The site on the flagellar protein FliJ is a long stretch of helical surface where leucines, methionines and a phenylalanine lie among charged side chains. A binder has to cover the greasy parts while accommodating the charges around them.

Target sequence: MIDQEIWKKRRQLEELEEDYYRSRKKIENEKEECDYRLNDLHRMLEGKHTVASHMLSQIEGDTSMLHYRLNQLATDFSQQMDLAYRKRLDQLETEEIKAKQKYSREYRELDEELTRILAKQRHIQDKRE

Starting 63-residue minibinder: SKNKEKLKKIVKLFLEVLYPIDDDDDLDWAKEQLKKFIEKLAEAFIDPEEAKEIIEEAKKEFK

Predicted starting complex, target first:
């Protein structure tokens, strides 16, 4: 009976550690994916911008305003992408902090419960003697 | 005109970035900003009425 409680609490601690590890890895993977996707989008946009600038240079007449508008709009878009990326990272960092706080609290609670059960076991053993 | 066709082709270059983006939540935020960029670029390069037509035509080409 008491041995089953000890086993159950130790299992609960193991499951908690595994769940926290999984949550941490998921957040880490989301950060990496977000970074890859942003970099890939920047690379594609830069490539298109280069081709577009070349094509503008082949147009007859004064294209300086078209170059200006292209550059202005591309810069604005790039800044908005970076802001949205930073916002997403801030959300993930907040989730990471909350997950760590939840894990630390729940671990402490289960460990304190296990400590009480182990103390109860020693008391039972002492009475038998 | 020859210049106008080149300007339309430039706008379509940036549509090629937009429409391969799936409904993936990780890039959904970028899709709206890229759409705004392309609309403003089309309006700056071409008159607004033609810009609408080019965007609608491109949507059919990409799905």

The binder lays two helices along this site, with a loop between them. All structures here are computed, and each effect comes from a model's rating of the interface, with nothing measured. Changes always refer to binder residues.

## Design 1: loop and second helix

Q: Gain, loss or no change from D26N+L34D?

A: A large predicted loss, with no reliable placement on the target. Binder D26 only grazes target E33 and R88, but L34 rests on target F77. Putting a charge against that ring is plausibly the costlier change.

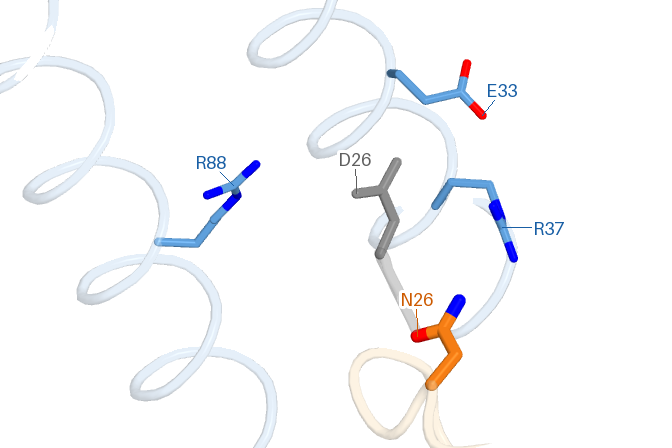
D26N laid onto the earlier pose near target E33, R37 and R88, with the old side chain gray, the new one orange and target residues blue. In every panel, a dashed line is a polar contact in that particular model; the text follows the consensus of the predictions, so the two can differ.

## Design 2: one in each helix

Q: Is V17L+Q33G likely to gain or lose affinity?

A: Likely to gain. Binder L17 keeps valine's partners, target M44 and K48, and may fill the space better. G33 gives up glutamine's packing on target Q80 and only brushes F77, while binder F37 picks up target L45. Neither change can claim sole credit, and both enter the working design.

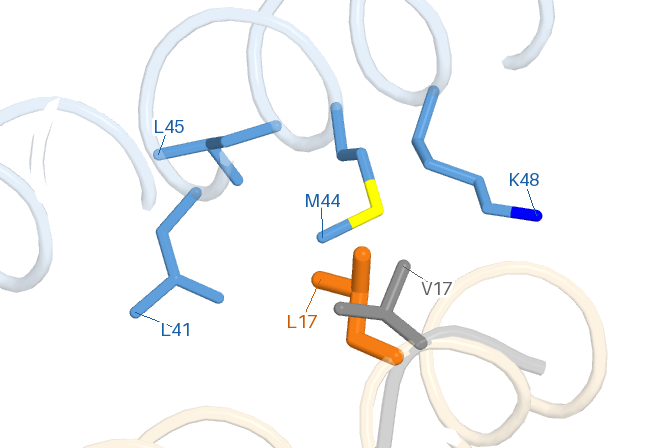
V17L beside target L41, M44, L45 and K48.

## Design 3: two lysines

Q: Does K6M+K40P hold onto the target as well as before?

A: No, it is predicted to hold far less well, and no convincing complex forms. Binder K6 hydrogen-bonds to the backbone of target Q58, which methionine's side chain cannot do. K40 lies against target L73, and proline there may distort the second helix.

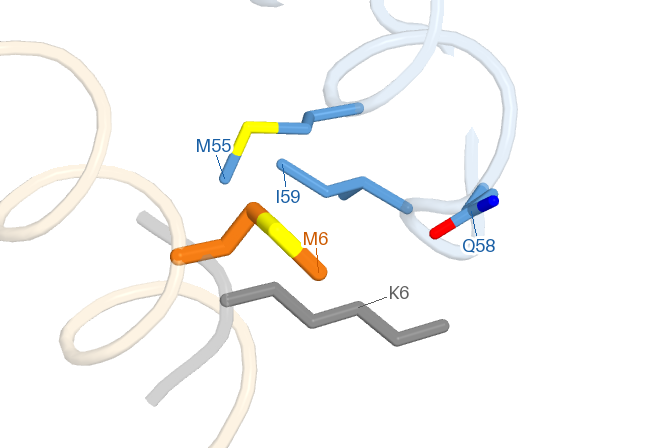
K6M near target M55, Q58 and I59.

## Design 4: two phenylalanines

Q: Any binding penalty from F14Y+F37L?

A: Yes, a large predicted penalty, leaving the pose uncertain. Binder F14 nestles among target L45, K48, H49, A52 and L70, where an added hydroxyl may not fit. F37 spans target L45, L73 and F77, a patch that leucine may be too small to cover.

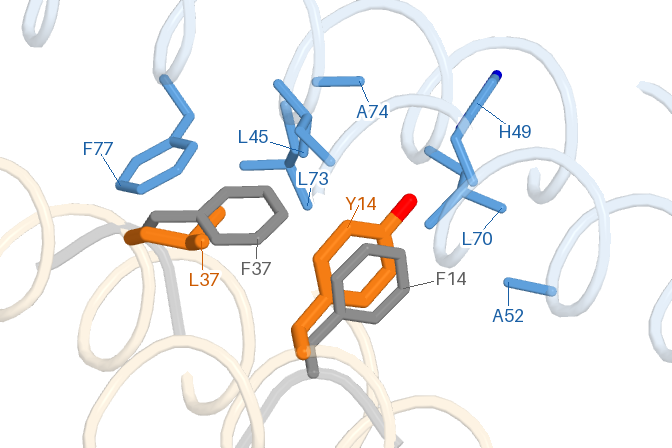
F14Y+F37L among target L45, H49, A52, L70, L73 and F77.

## Design 5: an isomer and a hydroxyl

Q: Would L7I+F37Y be expected to raise or lower binding?

A: Lower it sharply, with no dependable pose. Binder L7 sits against target I59 and L66, and isoleucine shifts its branch toward the backbone. Tyrosine at 37 brings a polar group to a greasy patch. Either could spoil the fit.

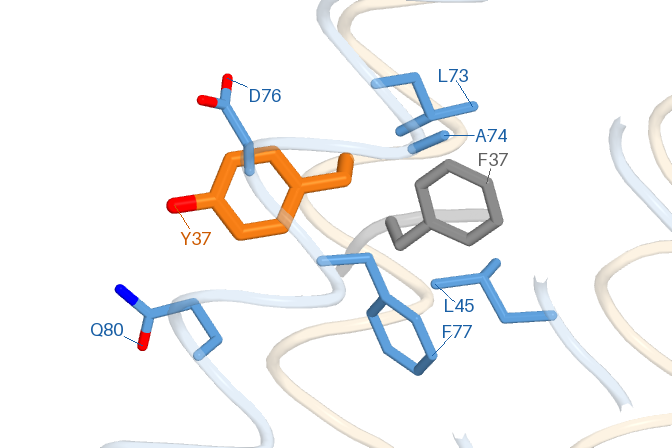
F37Y near target L45, L73 and F77.

## Design 6: along the first helix

Q: Gain, loss or no change from L7I+L17H?

A: A large computed loss, and the binder finds no clear position. L7I recurs, now with a polar ring replacing the leucine that meets target M44 and K48. Histidine probably suits the methionine poorly, though the two effects cannot be separated.

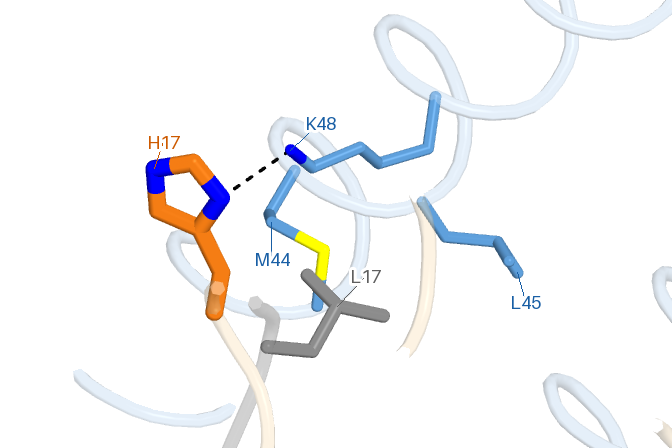
L17H beside target M44, L45 and K48.

## Design 7: smaller side chains

Q: Is I10A+L41V likely to gain or lose affinity?

A: Likely to lose a great deal; the model cannot dock it with confidence. Binder I10 covers target M55 and L56, and binder L41 meets target L73. Shortening both probably leaves hydrophobic gaps.

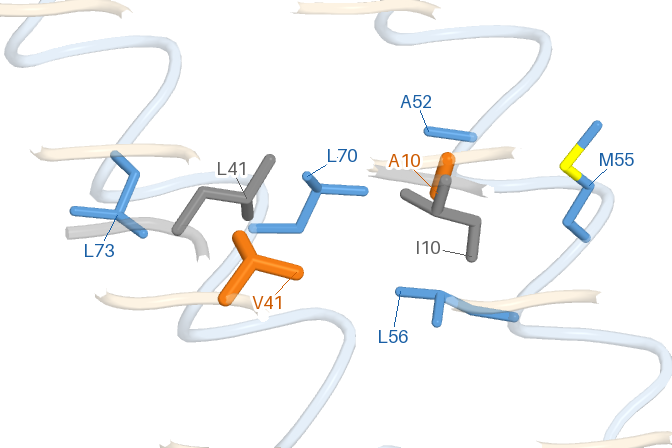
I10A+L41V near target M55, L56, L70 and L73.

## Design 8: within the second helix

Q: Does A30S+F37L hold on as well as before?

A: No, the predicted hold is much weaker. Binder position 30 makes only glancing contact either way. Position 37 leaves target L45, L73 and F77 for polar D76 and Q80, poor partners for leucine. Binder F14 also trades target H49 for L73, suggesting a shifted interface.

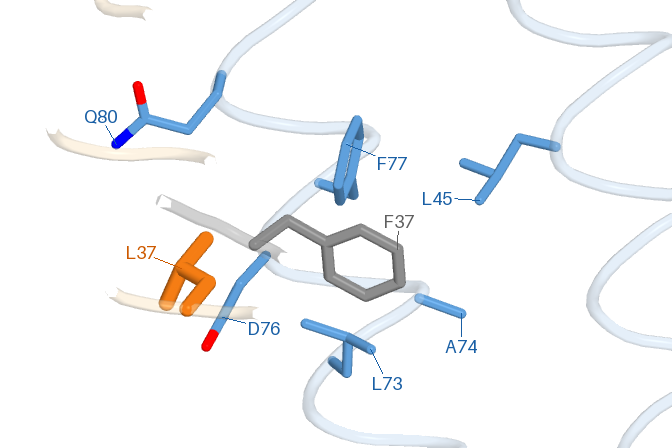
F37L with target L45, L73, D76, F77 and Q80.

## Design 9: positions 14 and 45

Q: Any binding penalty from F14I+F45Y?

A: Yes, a heavy one in the model, which offers no trustworthy pose. Isoleucine may not fill the space binder F14 occupies between target L45 and L70. F45 lies on target L56 and L66, neither of which has a side chain able to pair with a hydroxyl.

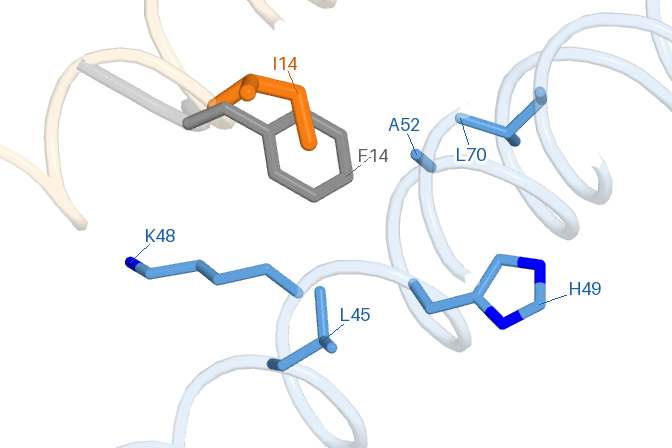
F14I among target L45, K48, H49, A52 and L70.

## Design 10: glutamine and leucine

Q: Would L27Q+F37L be expected to raise or lower binding?

A: Lower it, by a wide margin. Binder Q27 scarcely reaches target R37, where leucine had rested. L37 keeps target L73 and F77 but loses L45. Every pairing with F37L has fared badly, which suggests the ring matters, although this change is never tested alone.

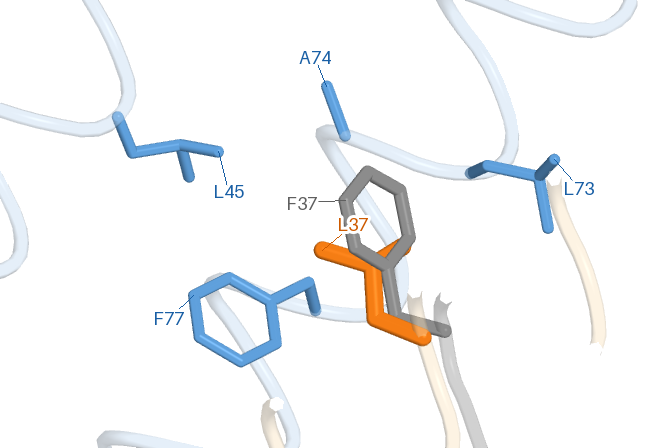
F37L near target L45, L73, A74 and F77.

## Design 11: two methionines

Q: Gain, loss or no change from L7M+E16M?

A: A large predicted loss, without a credible pose. E16M removes the binder's salt bridge to target K48. L7M stays hydrophobic but may fit target I59 and L66 less snugly.

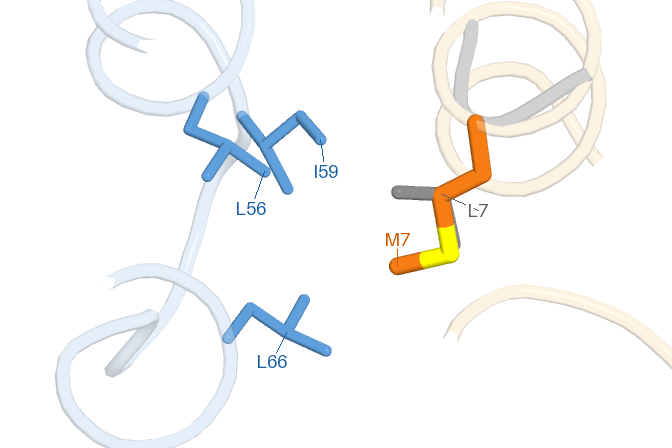
L7M beside target L56, I59 and L66.

## Design 12: two leucines

Q: Is L7F+L17F likely to gain or lose affinity?

A: Likely to lose heavily, and its placement is unresolved. The rings may crowd target I59 and L66 at one spot, and M44 and K48 at the other. Since leucine's isomer also fared badly at binder position 7, shape may matter there as well as size.

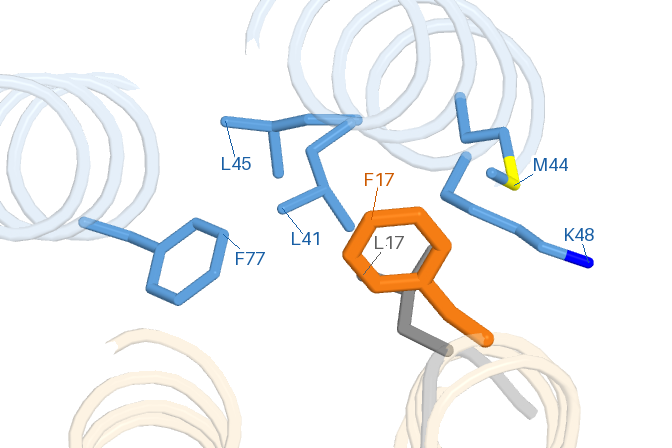
L17F near target L41, M44, L45 and K48.

## Design 13: around the loop's end

Q: Does D26T+A30E hold on as well as before?

A: Yes, about as well in the prediction. T26 removes a negative charge near target E33, and E30 gains a salt bridge to target R37 and a hydrogen bond to Y85. However, binder I21 loses target L41 and binder W29 loses target L38, perhaps cancelling the benefit. Neither change is kept.

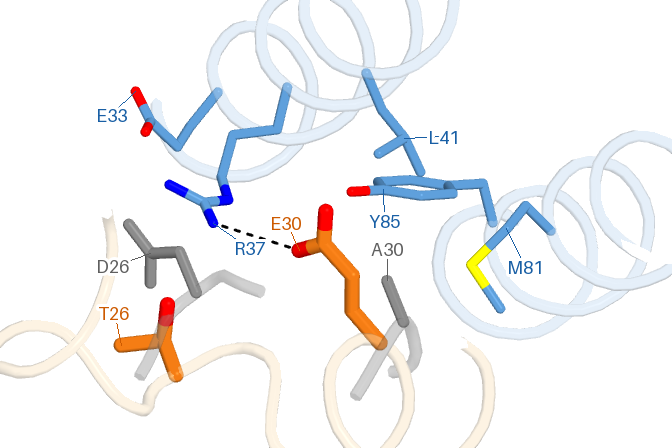
D26T+A30E near target E33, R37, L41 and Y85.

## Design 14: branched side chains

Q: Any binding penalty from L13T+W29V?

A: Yes, a clear predicted penalty. Binder T13 keeps target K48 but loses V51 and A52. W29 spreads over target L38, M81, A84 and Y85, while valine reaches only A84. New contacts elsewhere apparently cannot make up for the lost coverage.

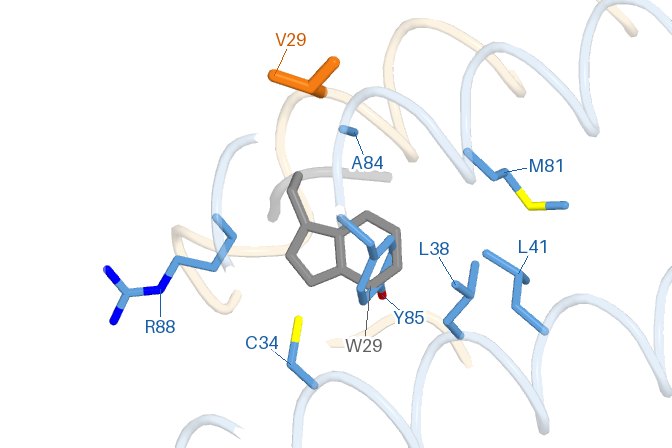
W29V near target L38, M81, A84 and Y85.

## Design 15: neighbors in the loop

Q: Would D26S+L27M be expected to raise or lower binding?

A: Raise it, most likely. Binder M27 keeps target R37 and also reaches target L41. S26 removes the repulsion with target E33, though design 13 did that too without a net gain. The methionine's reach may therefore contribute, but the pair is not separated. Both join the working design.

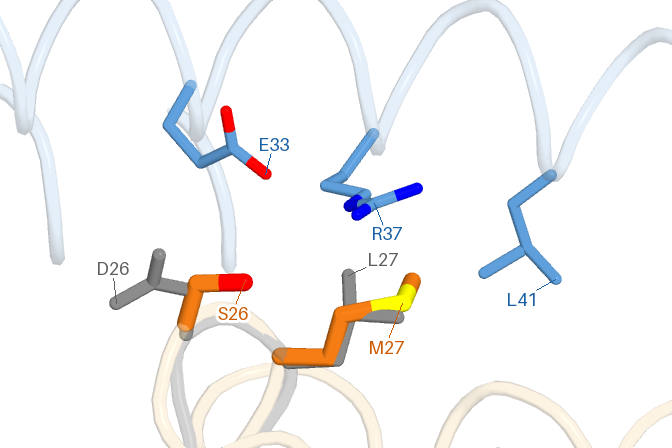
D26S+L27M beside target E33, R37 and L41.

## Design 16: moving a proline

Q: Gain, loss or no change from P20V+G33P?

A: A predicted gain. Binder V20 touches target M44 just as proline did, so its contacts explain little. P33 packs against target F77 and Q80, where glycine offered almost nothing, and may stiffen the early part of the second helix. The benefit belongs to the pair, and both are kept.

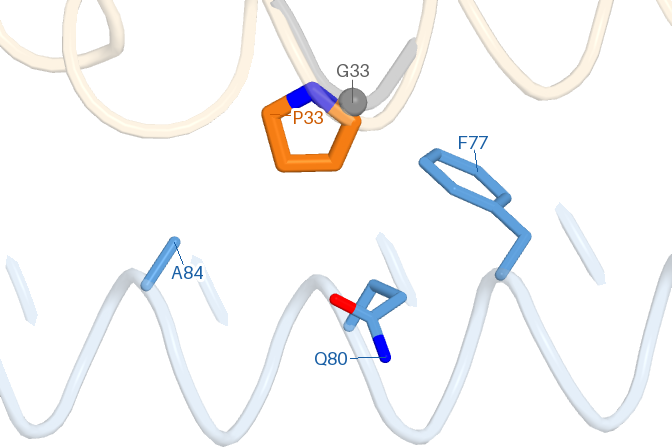
G33P near target F77, Q80 and A84.

## What this target wants

Design 16 is the best overall, carrying V17L+P20V+D26S+L27M+Q33P. It has a confidently modelled interface and is predicted to bind far better than the start.

Final sequence: SKNKEKLKKIVKLFLELLYVIDDDDSMDWAKEPLKKFIEKLAEAFIDPEEAKEIIEEAKKEFK

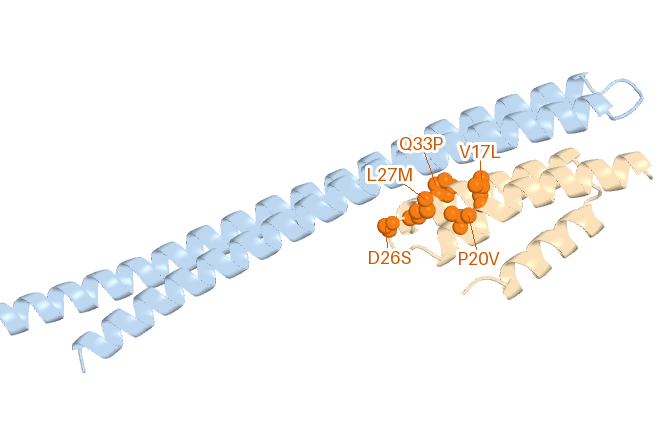
The final complex, with the target pale blue, the binder pale orange and side chains that differ from the start as orange spheres.

The predictions favor a closely fitted hydrophobic face. On the binder's first helix, that means aliphatic L7, I10, L13 and L17, with the F14 ring between target L45 and L70. On the second, it means broad W29 over target L38 and Y85, L34 and F37 on target F77, L41 on target L73, and F45 on target L56 and L66.

At the edges, the favored design pairs binder E16, D24 and K40 with target K48, R37 and D76. It also has small, neutral S26 hydrogen-bonded to target R37, flexible M27 reaching target L41, and compact V20 and P33.

The predictions argue against shrinking the hydrophobic anchors, giving them charges or hydroxyls, forcing rings into positions 7 and 17, or placing proline deep in the second helix. Because every change came with a partner, each single-position preference remains an inference.